# Nanobody mutations against RNA polymerase subunit sigma-70

Target, RNA polymerase subunit sigma-70: MAKSKEKTADSIKREKKFKQLKADLLNQLERSGNEKSYYVDLINDYMHLYITKTLLQEDINVRGVRVKYDNGGGQCGFKKNDSVEQLLKVNTQMLKILEALEISPDVDDDLEDDEL

Starting nanobody, numbered sequentially along the chain: EVQLVESGGGVVQPGGSLRLSCVASRIDFSSAILAWYRQTPGNQRDWLATITANALTAYADSVKGRFTVSRDNAKNTVYLQMNSLRPEDTALYYCRDLLSLYWGQGTLVTVSS

Here is the predicted structure of the unmutated complex.
């Protein structure tokens, strides 16, 4: 039986969803007439954050929202998975980039997300 | 505001190794997501590696297996260990905080025979 394959930056970049999202953002930028290199750099930043978001979500899917810890003194326990808080911060920064690009969702559909 | 100071660049022969450091300040480093980029003249900055606060890592194919990103949260420092260096690795190397999008000043790496 094949196991779930590990997601890497390159596997994420090859996905149709990744490519379509980047193309959609670039098309919206072209339509607004804001094709300066600063705005293209912001789209690239957004896409790198998307990769980071995907890795964090995968870590949560694999390890769950609570994880084992070791404090270095021989004590073990469980704590909140740090990826949960980081995922929220990444989402916040991605939204800030969309605001800076003056891009809003074209449809009134919510993105599927474990947390809001 | 976030401050990032890179160091460790220099001149090295092909096949050699260097370790770059990036010391961060005015940042909650325990929750920071750091990345390394590099830039050659006339080109955009290329992403190389990212490390999350809990040490999840991702690498560009061009450096995977040769470069390793790591962090020391006690020192507010992220590292890039570069092995098996090639002339095409010659570039200005930057550290970046992805949650604020601030850049460091860069450190120059030259790989030449």
């Amino acid at each position: 039986m094949a196991k779930s394959k590990e997601k890497t930056a390159d596997s994420i970049k090859r996905e149709k969803k990744f490519k379509q999202l980047k193309a959609d953002l670039l098309n919206q930028l072209e339509r607004s007439g804001n094709e300066k290199s600063y705005y293209v750099d912001l789209i690239n930043d957004y896409m790198h954050l998307y990769i980071t978001k995907t890795l964090l979500q995968e870590d949560i899917n694999v390890r769950g929202v609570r994880v084992k810890y070791d404090n270095g003194g021989g004590q073990c326990g469980f704590k909140k998975n740090d990826s949960v808080e980081q995922l929220l911060k990444v989402n916040t920064q991605m939204l800030k980039i969309l605001e800076a690009l003056e891009i809003s969702p074209d449809v009134d559909d919510d993105l599927e997300d474990d947390e809001l | 505001e976030v401050q990032l100071v890179e160091s460790g660049g220099g001149v090295v022969q092909p096949g050699g190794s260097l370790r770059l450091s990036c010391v961060a300040s005015r940042i909650d480093f325990s929750s920071a997501i750091l990345a390394w980029y590099r830039q050659t003249p006339g080109n955009q900055r290329d992403w190389l590696a990212t490390i999350t606060a809990n040490a999840l890592t991702a690498y560009a194919d061009s450096v995977k297996g040769r470069f390793t990103v790591s962090r020391d949260n006690a020192k507010n420092t992220v590292y890039l260990q570069m092995n098996s260096l090639r002339p095409e690795d010659t570039a200005l190397y930057y550290c970046r905080d992805l949650l604020s999008l601030y850049w460091g000043q860069g450190t120059l790496v030259t790989v030449s025979s």

All structures and effects described here were computed, and none was measured.

## 1. Ile33→Leu

Ile33→Leu in CDR1 left predicted affinity about level with the starting design, which remained the reference for comparison. Both isomers packed against target Thr52. Binder Ser31 gained a backbone hydrogen bond to target Gln86, without evident benefit.

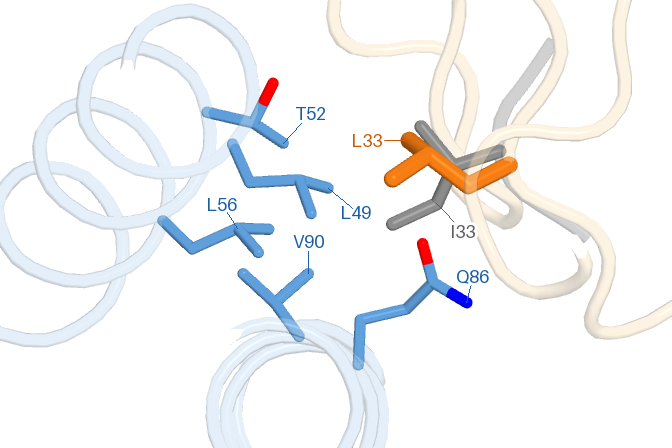
Ile33→Leu, with the old side chain gray, the new one orange and target residues, including Thr52 and Gln86, blue. The close-ups each come from a single predicted structure, whose polar contacts are dashed; the text follows the consensus of the predictions, so the two can differ.

## 2. Asp28→Ile and Thr57→Asp

Combining Asp28→Ile in CDR1 with Thr57→Asp in CDR2 made little difference to the modelled interaction, and neither was kept. Asp28 had only grazed target Lys89, and isoleucine found no consistent partner. Residue 57 stayed at the fringe of target Leu55, so both positions seemed peripheral.

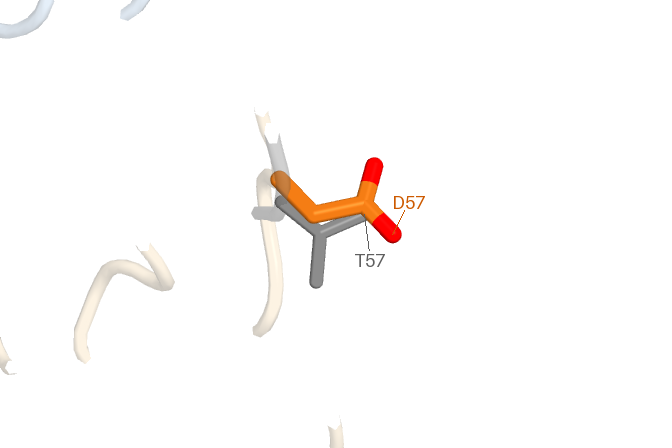
Thr57→Asp, with no target residue near enough to be drawn.

## 3. Leu98→Phe

With Leu98→Phe in CDR3, predicted affinity held steady, and the reference stood. Leucine had brushed target Leu49, Thr52 and Gln93, whereas the ring packed against His48 and Leu49. Other contacts shifted, with binder Tyr37 losing its packing on target His48, so gains and losses may have cancelled.

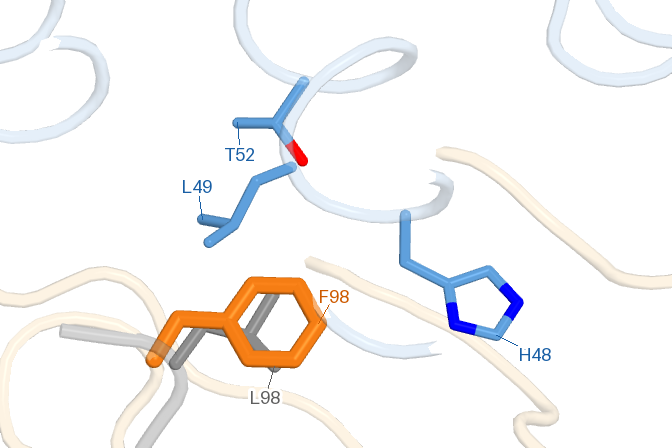
Leu98→Phe beside target His48, Leu49 and Thr52.

## 4. Ile33→Leu and Thr50→Asp

Ile33→Leu in CDR1 together with Thr50→Asp in CDR2 strengthened the modelled interaction, and this design became the reference. Residue 33 still packed on target Thr52. Thr50 had hardly reached that residue, but aspartate hydrogen-bonded to both it and target His48. Binder Trp47 replaced Tyr37 as a hydrogen-bond partner of His48.

Because Leu33 alone had been neutral, the gain probably came from the carboxylate pairing with these polar side chains, perhaps with help from Leu33.

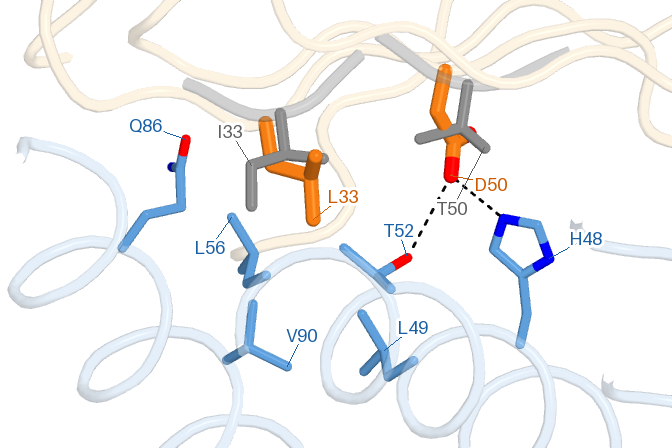
Ile33→Leu and Thr50→Asp near target His48, Leu49 and Thr52.

## 5. Arg96→Asn

Predicted affinity fell sharply with Arg96→Asn in CDR3, which was discarded. Arginine had formed a salt bridge with target Asp45, which the short, neutral asparagine could not supply. The design could not be placed reliably on the target, suggesting that the charge pair anchored the complex.

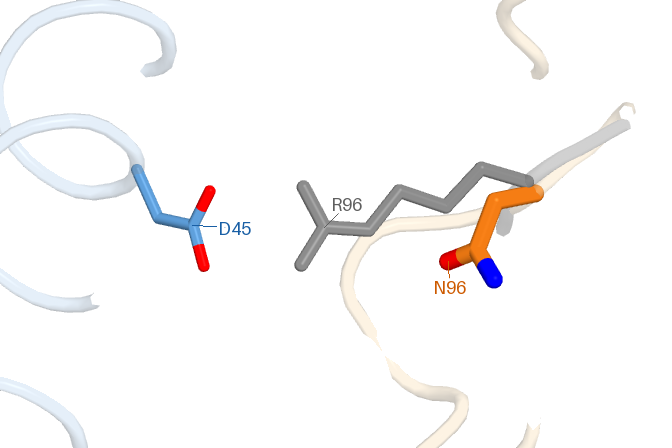
Arg96→Asn, overlaid on the reference pose, near target Asp45.

## 6. Leu98→Tyr

Leu98→Tyr in CDR3 made the modelled interaction much weaker and was dropped. In the reference, leucine packed on target His48. Tyrosine added packing on Leu49 and a backbone hydrogen bond to Gln93, but binder Asp50 lost its packing on His48, and binder Leu99 lost target Val90. The bulky ring may have unsettled its neighbours.

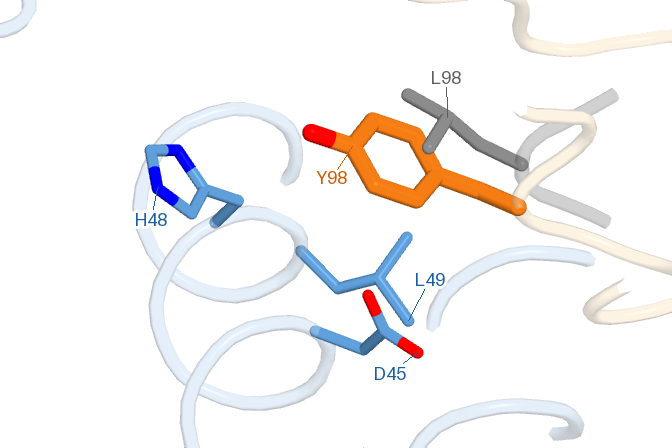
Leu98→Tyr beside target Asp45, His48 and Leu49.

## 7. Ala32→Tyr and Asn54→Trp

Ala32→Tyr in CDR1 and Asn54→Trp in CDR2 together lowered predicted affinity, leaving the reference unchanged. Residue 32 stayed marginal to target Gln86. Tryptophan kept the packing on target Asp82 but hydrogen-bonded there instead of to Ser83. Binder Ser31 lost its hydrogen bonds to target Gln86 and Lys89, and binder Asp50 its bond to target Thr52. Binder Asp28 gained a salt bridge to target Lys89 but approached the like-charged Glu85. Either mutation could have been responsible.

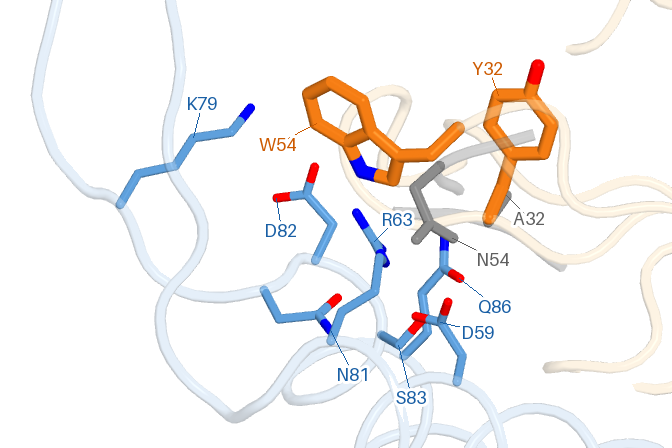
Ala32→Tyr and Asn54→Trp near target Asp82, Ser83 and Gln86.

## 8. Leu98→Phe

On the current reference, Leu98→Phe weakened the modelled interaction and was not retained. The ring extended this CDR3 residue's packing from target His48 to Asp45 and Leu49. As with tyrosine, however, binder Asp50 stopped packing on His48 and binder Leu99 left target Val90. A ring tolerated in design 3 apparently fitted less well once Leu33 and Asp50 were present.

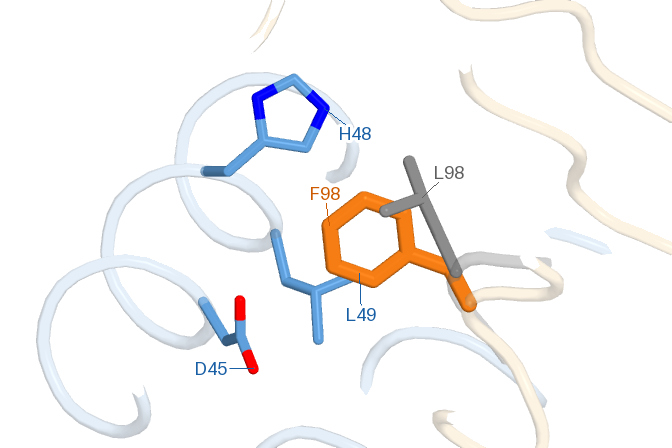
Leu98→Phe against target Asp45, His48 and Leu49.

## 9. Leu99→Tyr

Predicted affinity fell with Leu99→Tyr in CDR3, so leucine stayed. Tyrosine preserved the packing on target Lys89 and Val90, reached Gln93 and hydrogen-bonded to Gln86. Meanwhile, binder Ala53 lost its backbone bond to Gln86, and binder Leu56 lost target Asp59. The new contacts may have come at the expense of CDR2.

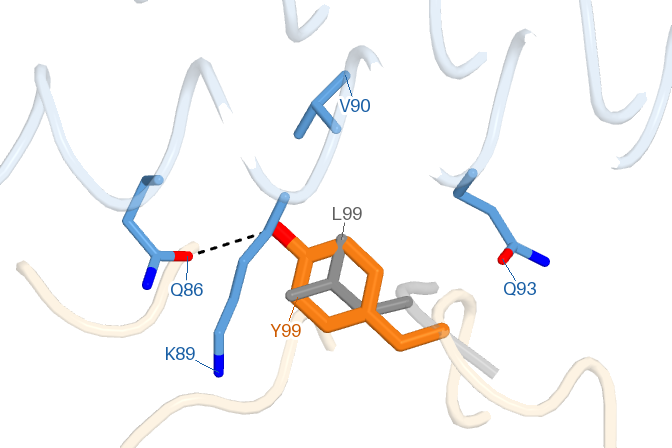
Leu99→Tyr among target Gln86, Lys89, Val90 and Gln93.

## 10. Leu101→Ser

The modelled interaction became far weaker with Leu101→Ser in CDR3, which was set aside. Leucine had packed against target Asp45, Gln93 and Ile97, while serine offered only a hydrogen bond to Gln93. A small polar group evidently could not replace that nonpolar bulk.

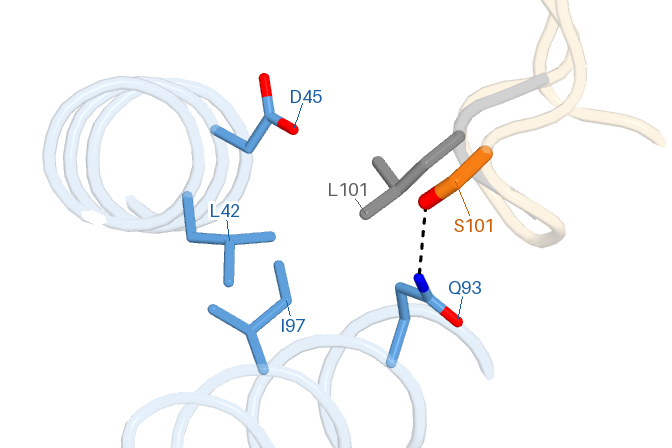
Leu101→Ser near target Asp45, Gln93 and Ile97.

## 11. Arg96→Lys

Arg96→Lys in CDR3 left predicted affinity essentially unchanged, and the reference kept arginine. Lysine maintained the salt bridge to target Asp45. Set against the asparagine result, this suggested that a long, positively charged side chain mattered more than arginine's particular shape.

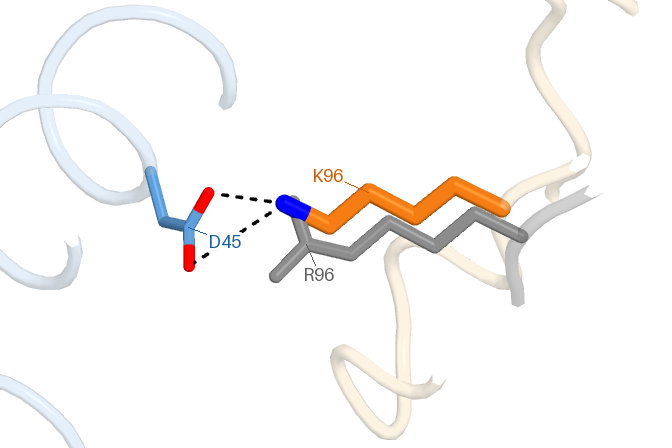
Arg96→Lys beside target Asp45.

## 12. Ala53→Trp

Ala53→Trp in CDR2 caused a steep fall in predicted affinity and was rejected. Alanine had hydrogen-bonded to target Gln86 through its backbone. With tryptophan, no dependable binding arrangement emerged, possibly because the indole was too large for this polar site.

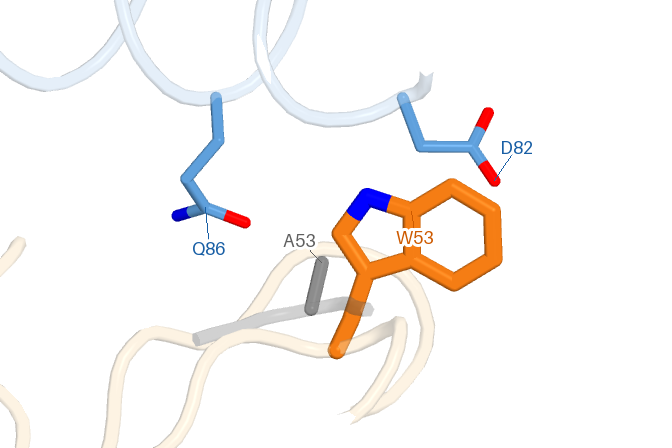
Ala53→Trp near target Asp82 and Gln86.

## 13. Ala53→Asn

Predicted affinity rose with Ala53→Asn in CDR2, and this design became the reference. Asparagine retained the backbone bond to target Gln86, added a hydrogen bond to the backbone of target Asp82 and packed against both. Its modest amide seemed long enough to reach a new partner without crowding the site.

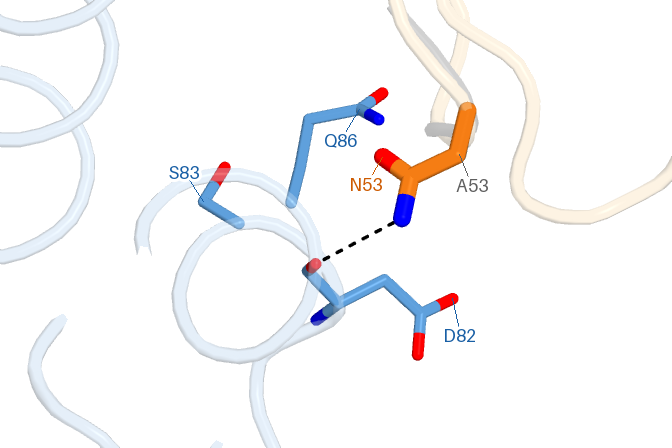
Ala53→Asn beside target Asp82, Ser83 and Gln86.

## 14. Arg96→His and Leu98→Ile

The CDR3 pair Arg96→His and Leu98→Ile greatly weakened the modelled interaction and was not carried forward. The original residues had supplied the salt bridge to target Asp45 and packing on His48, and the new design's position was uncertain. Histidine is short and mostly uncharged, so loss of the bridge was a plausible cause, although isoleucine's effect was not isolated.

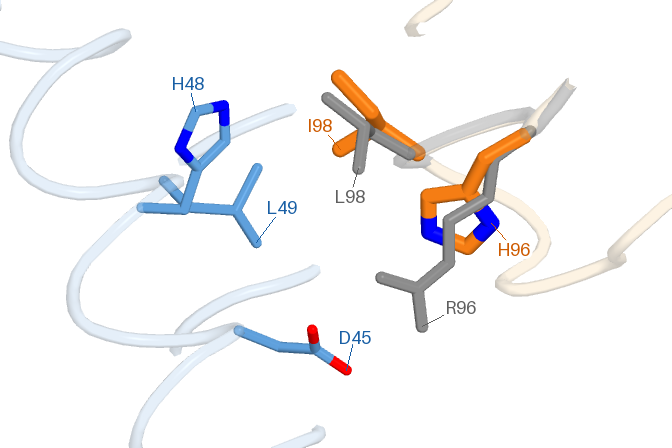
Arg96→His and Leu98→Ile, overlaid on the reference pose, near target Asp45, His48 and Leu49.

## 15. Leu33→Ile

Reverting CDR1 with Leu33→Ile lowered predicted affinity, so leucine was retained. Isoleucine still packed on target Thr52 and also touched Gln86, but binder Asn53 lost its bond to the backbone of target Asp82. The isomers had been equivalent in design 1, so the preference for leucine probably depended on the mutations acquired since.

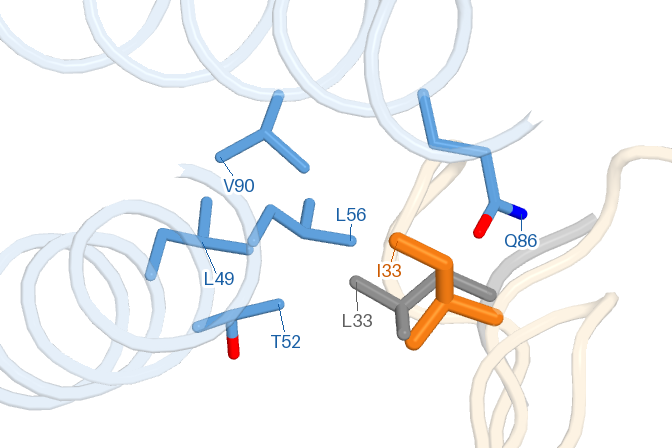
Leu33→Ile near target Thr52, Leu56 and Gln86.

## 16. Leu101→Tyr

Leu101→Tyr in CDR3 left the modelled interaction much weaker and was abandoned. Tyrosine packed on target Leu42 instead of leucine's partners, Asp45 and Ile97. The longer, hydroxyl-tipped side chain apparently could not occupy the same spot.

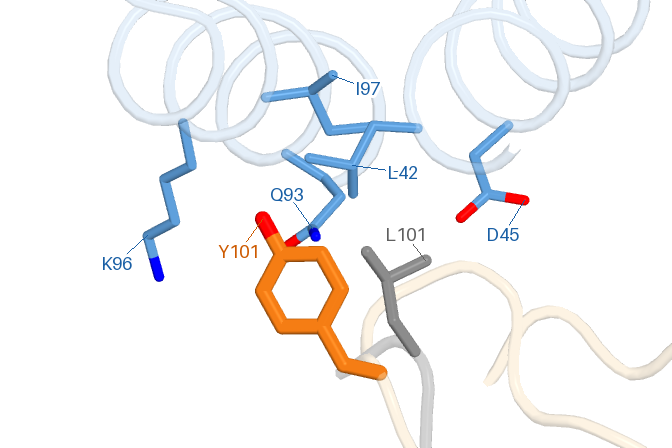
Leu101→Tyr near target Leu42, Asp45 and Ile97.

## 17. Ser31→Asp and Asn53→Ser

When Ser31→Asp in CDR1 accompanied Asn53→Ser in CDR2, predicted affinity fell, and neither was adopted. Asp31 turned serine's hydrogen bond with target Lys89 into a salt bridge, but lay near the negatively charged target Glu85. Ser53 kept only the backbone bond to target Gln86, giving up both Asp82 contacts and the packing on Gln86. Repulsion, the shorter side chain at 53, or both may have outweighed the new bridge.

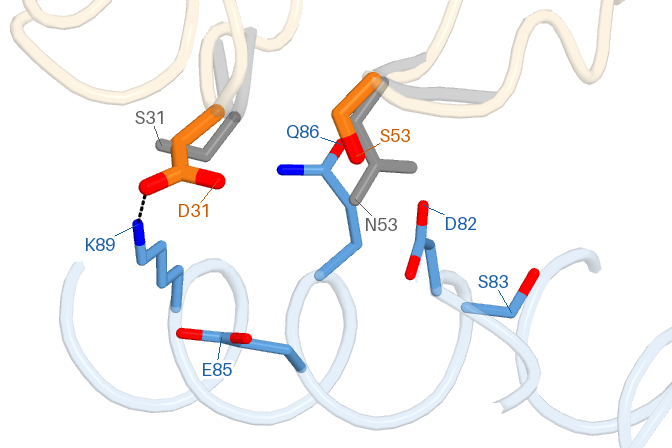
Ser31→Asp and Asn53→Ser near target Asp82, Glu85, Gln86 and Lys89.

## 18. Leu101→Phe

The modelled interaction weakened with Leu101→Phe in CDR3, and the reference was unchanged. Phenylalanine kept leucine's packing on target Ile97 but exchanged Asp45 for Gln93. It cost less than serine or tyrosine had, consistent with a nonpolar site best fitted by leucine's shape.

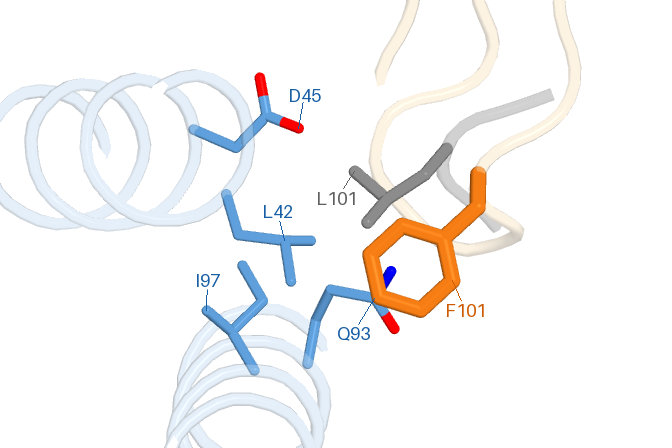
Leu101→Phe near target Asp45, Gln93 and Ile97.

## The resulting design

Design 13, carrying Ile33→Leu, Thr50→Asp and Ala53→Asn, was the best overall. Its predicted affinity was far above that of the starting nanobody, and its interface was modelled with moderate confidence.

Final sequence: EVQLVESGGGVVQPGGSLRLSCVASRIDFSSALLAWYRQTPGNQRDWLADITNNALTAYADSVKGRFTVSRDNAKNTVYLQMNSLRPEDTALYYCRDLLSLYWGQGTLVTVSS

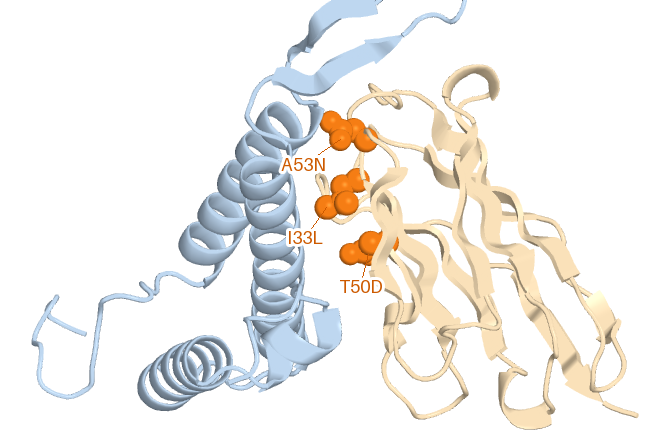
The whole final complex, with the target pale blue, the binder pale orange and the mutated side chains as orange spheres.

## What the predictions favored

In CDR3, the predictions favored arginine or lysine at binder position 96, paired with target Asp45. They also favored leucines at 98, 99 and 101, packed respectively on target His48, on Lys89 and Val90, and on Asp45 and Ile97.

In CDR2, compact polar side chains were preferred: Asp50 bonded to target His48 and Thr52, and Asn53 to Asp82 and Gln86. Binder Asn54 and Ser31 supplied further hydrogen bonds to target Ser83, Gln86 and Lys89, although neither was varied alone. With Asp50 and Asn53 present, leucine suited position 33 better than isoleucine.

The predictions argued against removing the charge at 96, shrinking 101 to serine, or placing aromatic rings at 53, 98, 99 or 101. Added contacts often failed to raise predicted affinity when they displaced existing ones.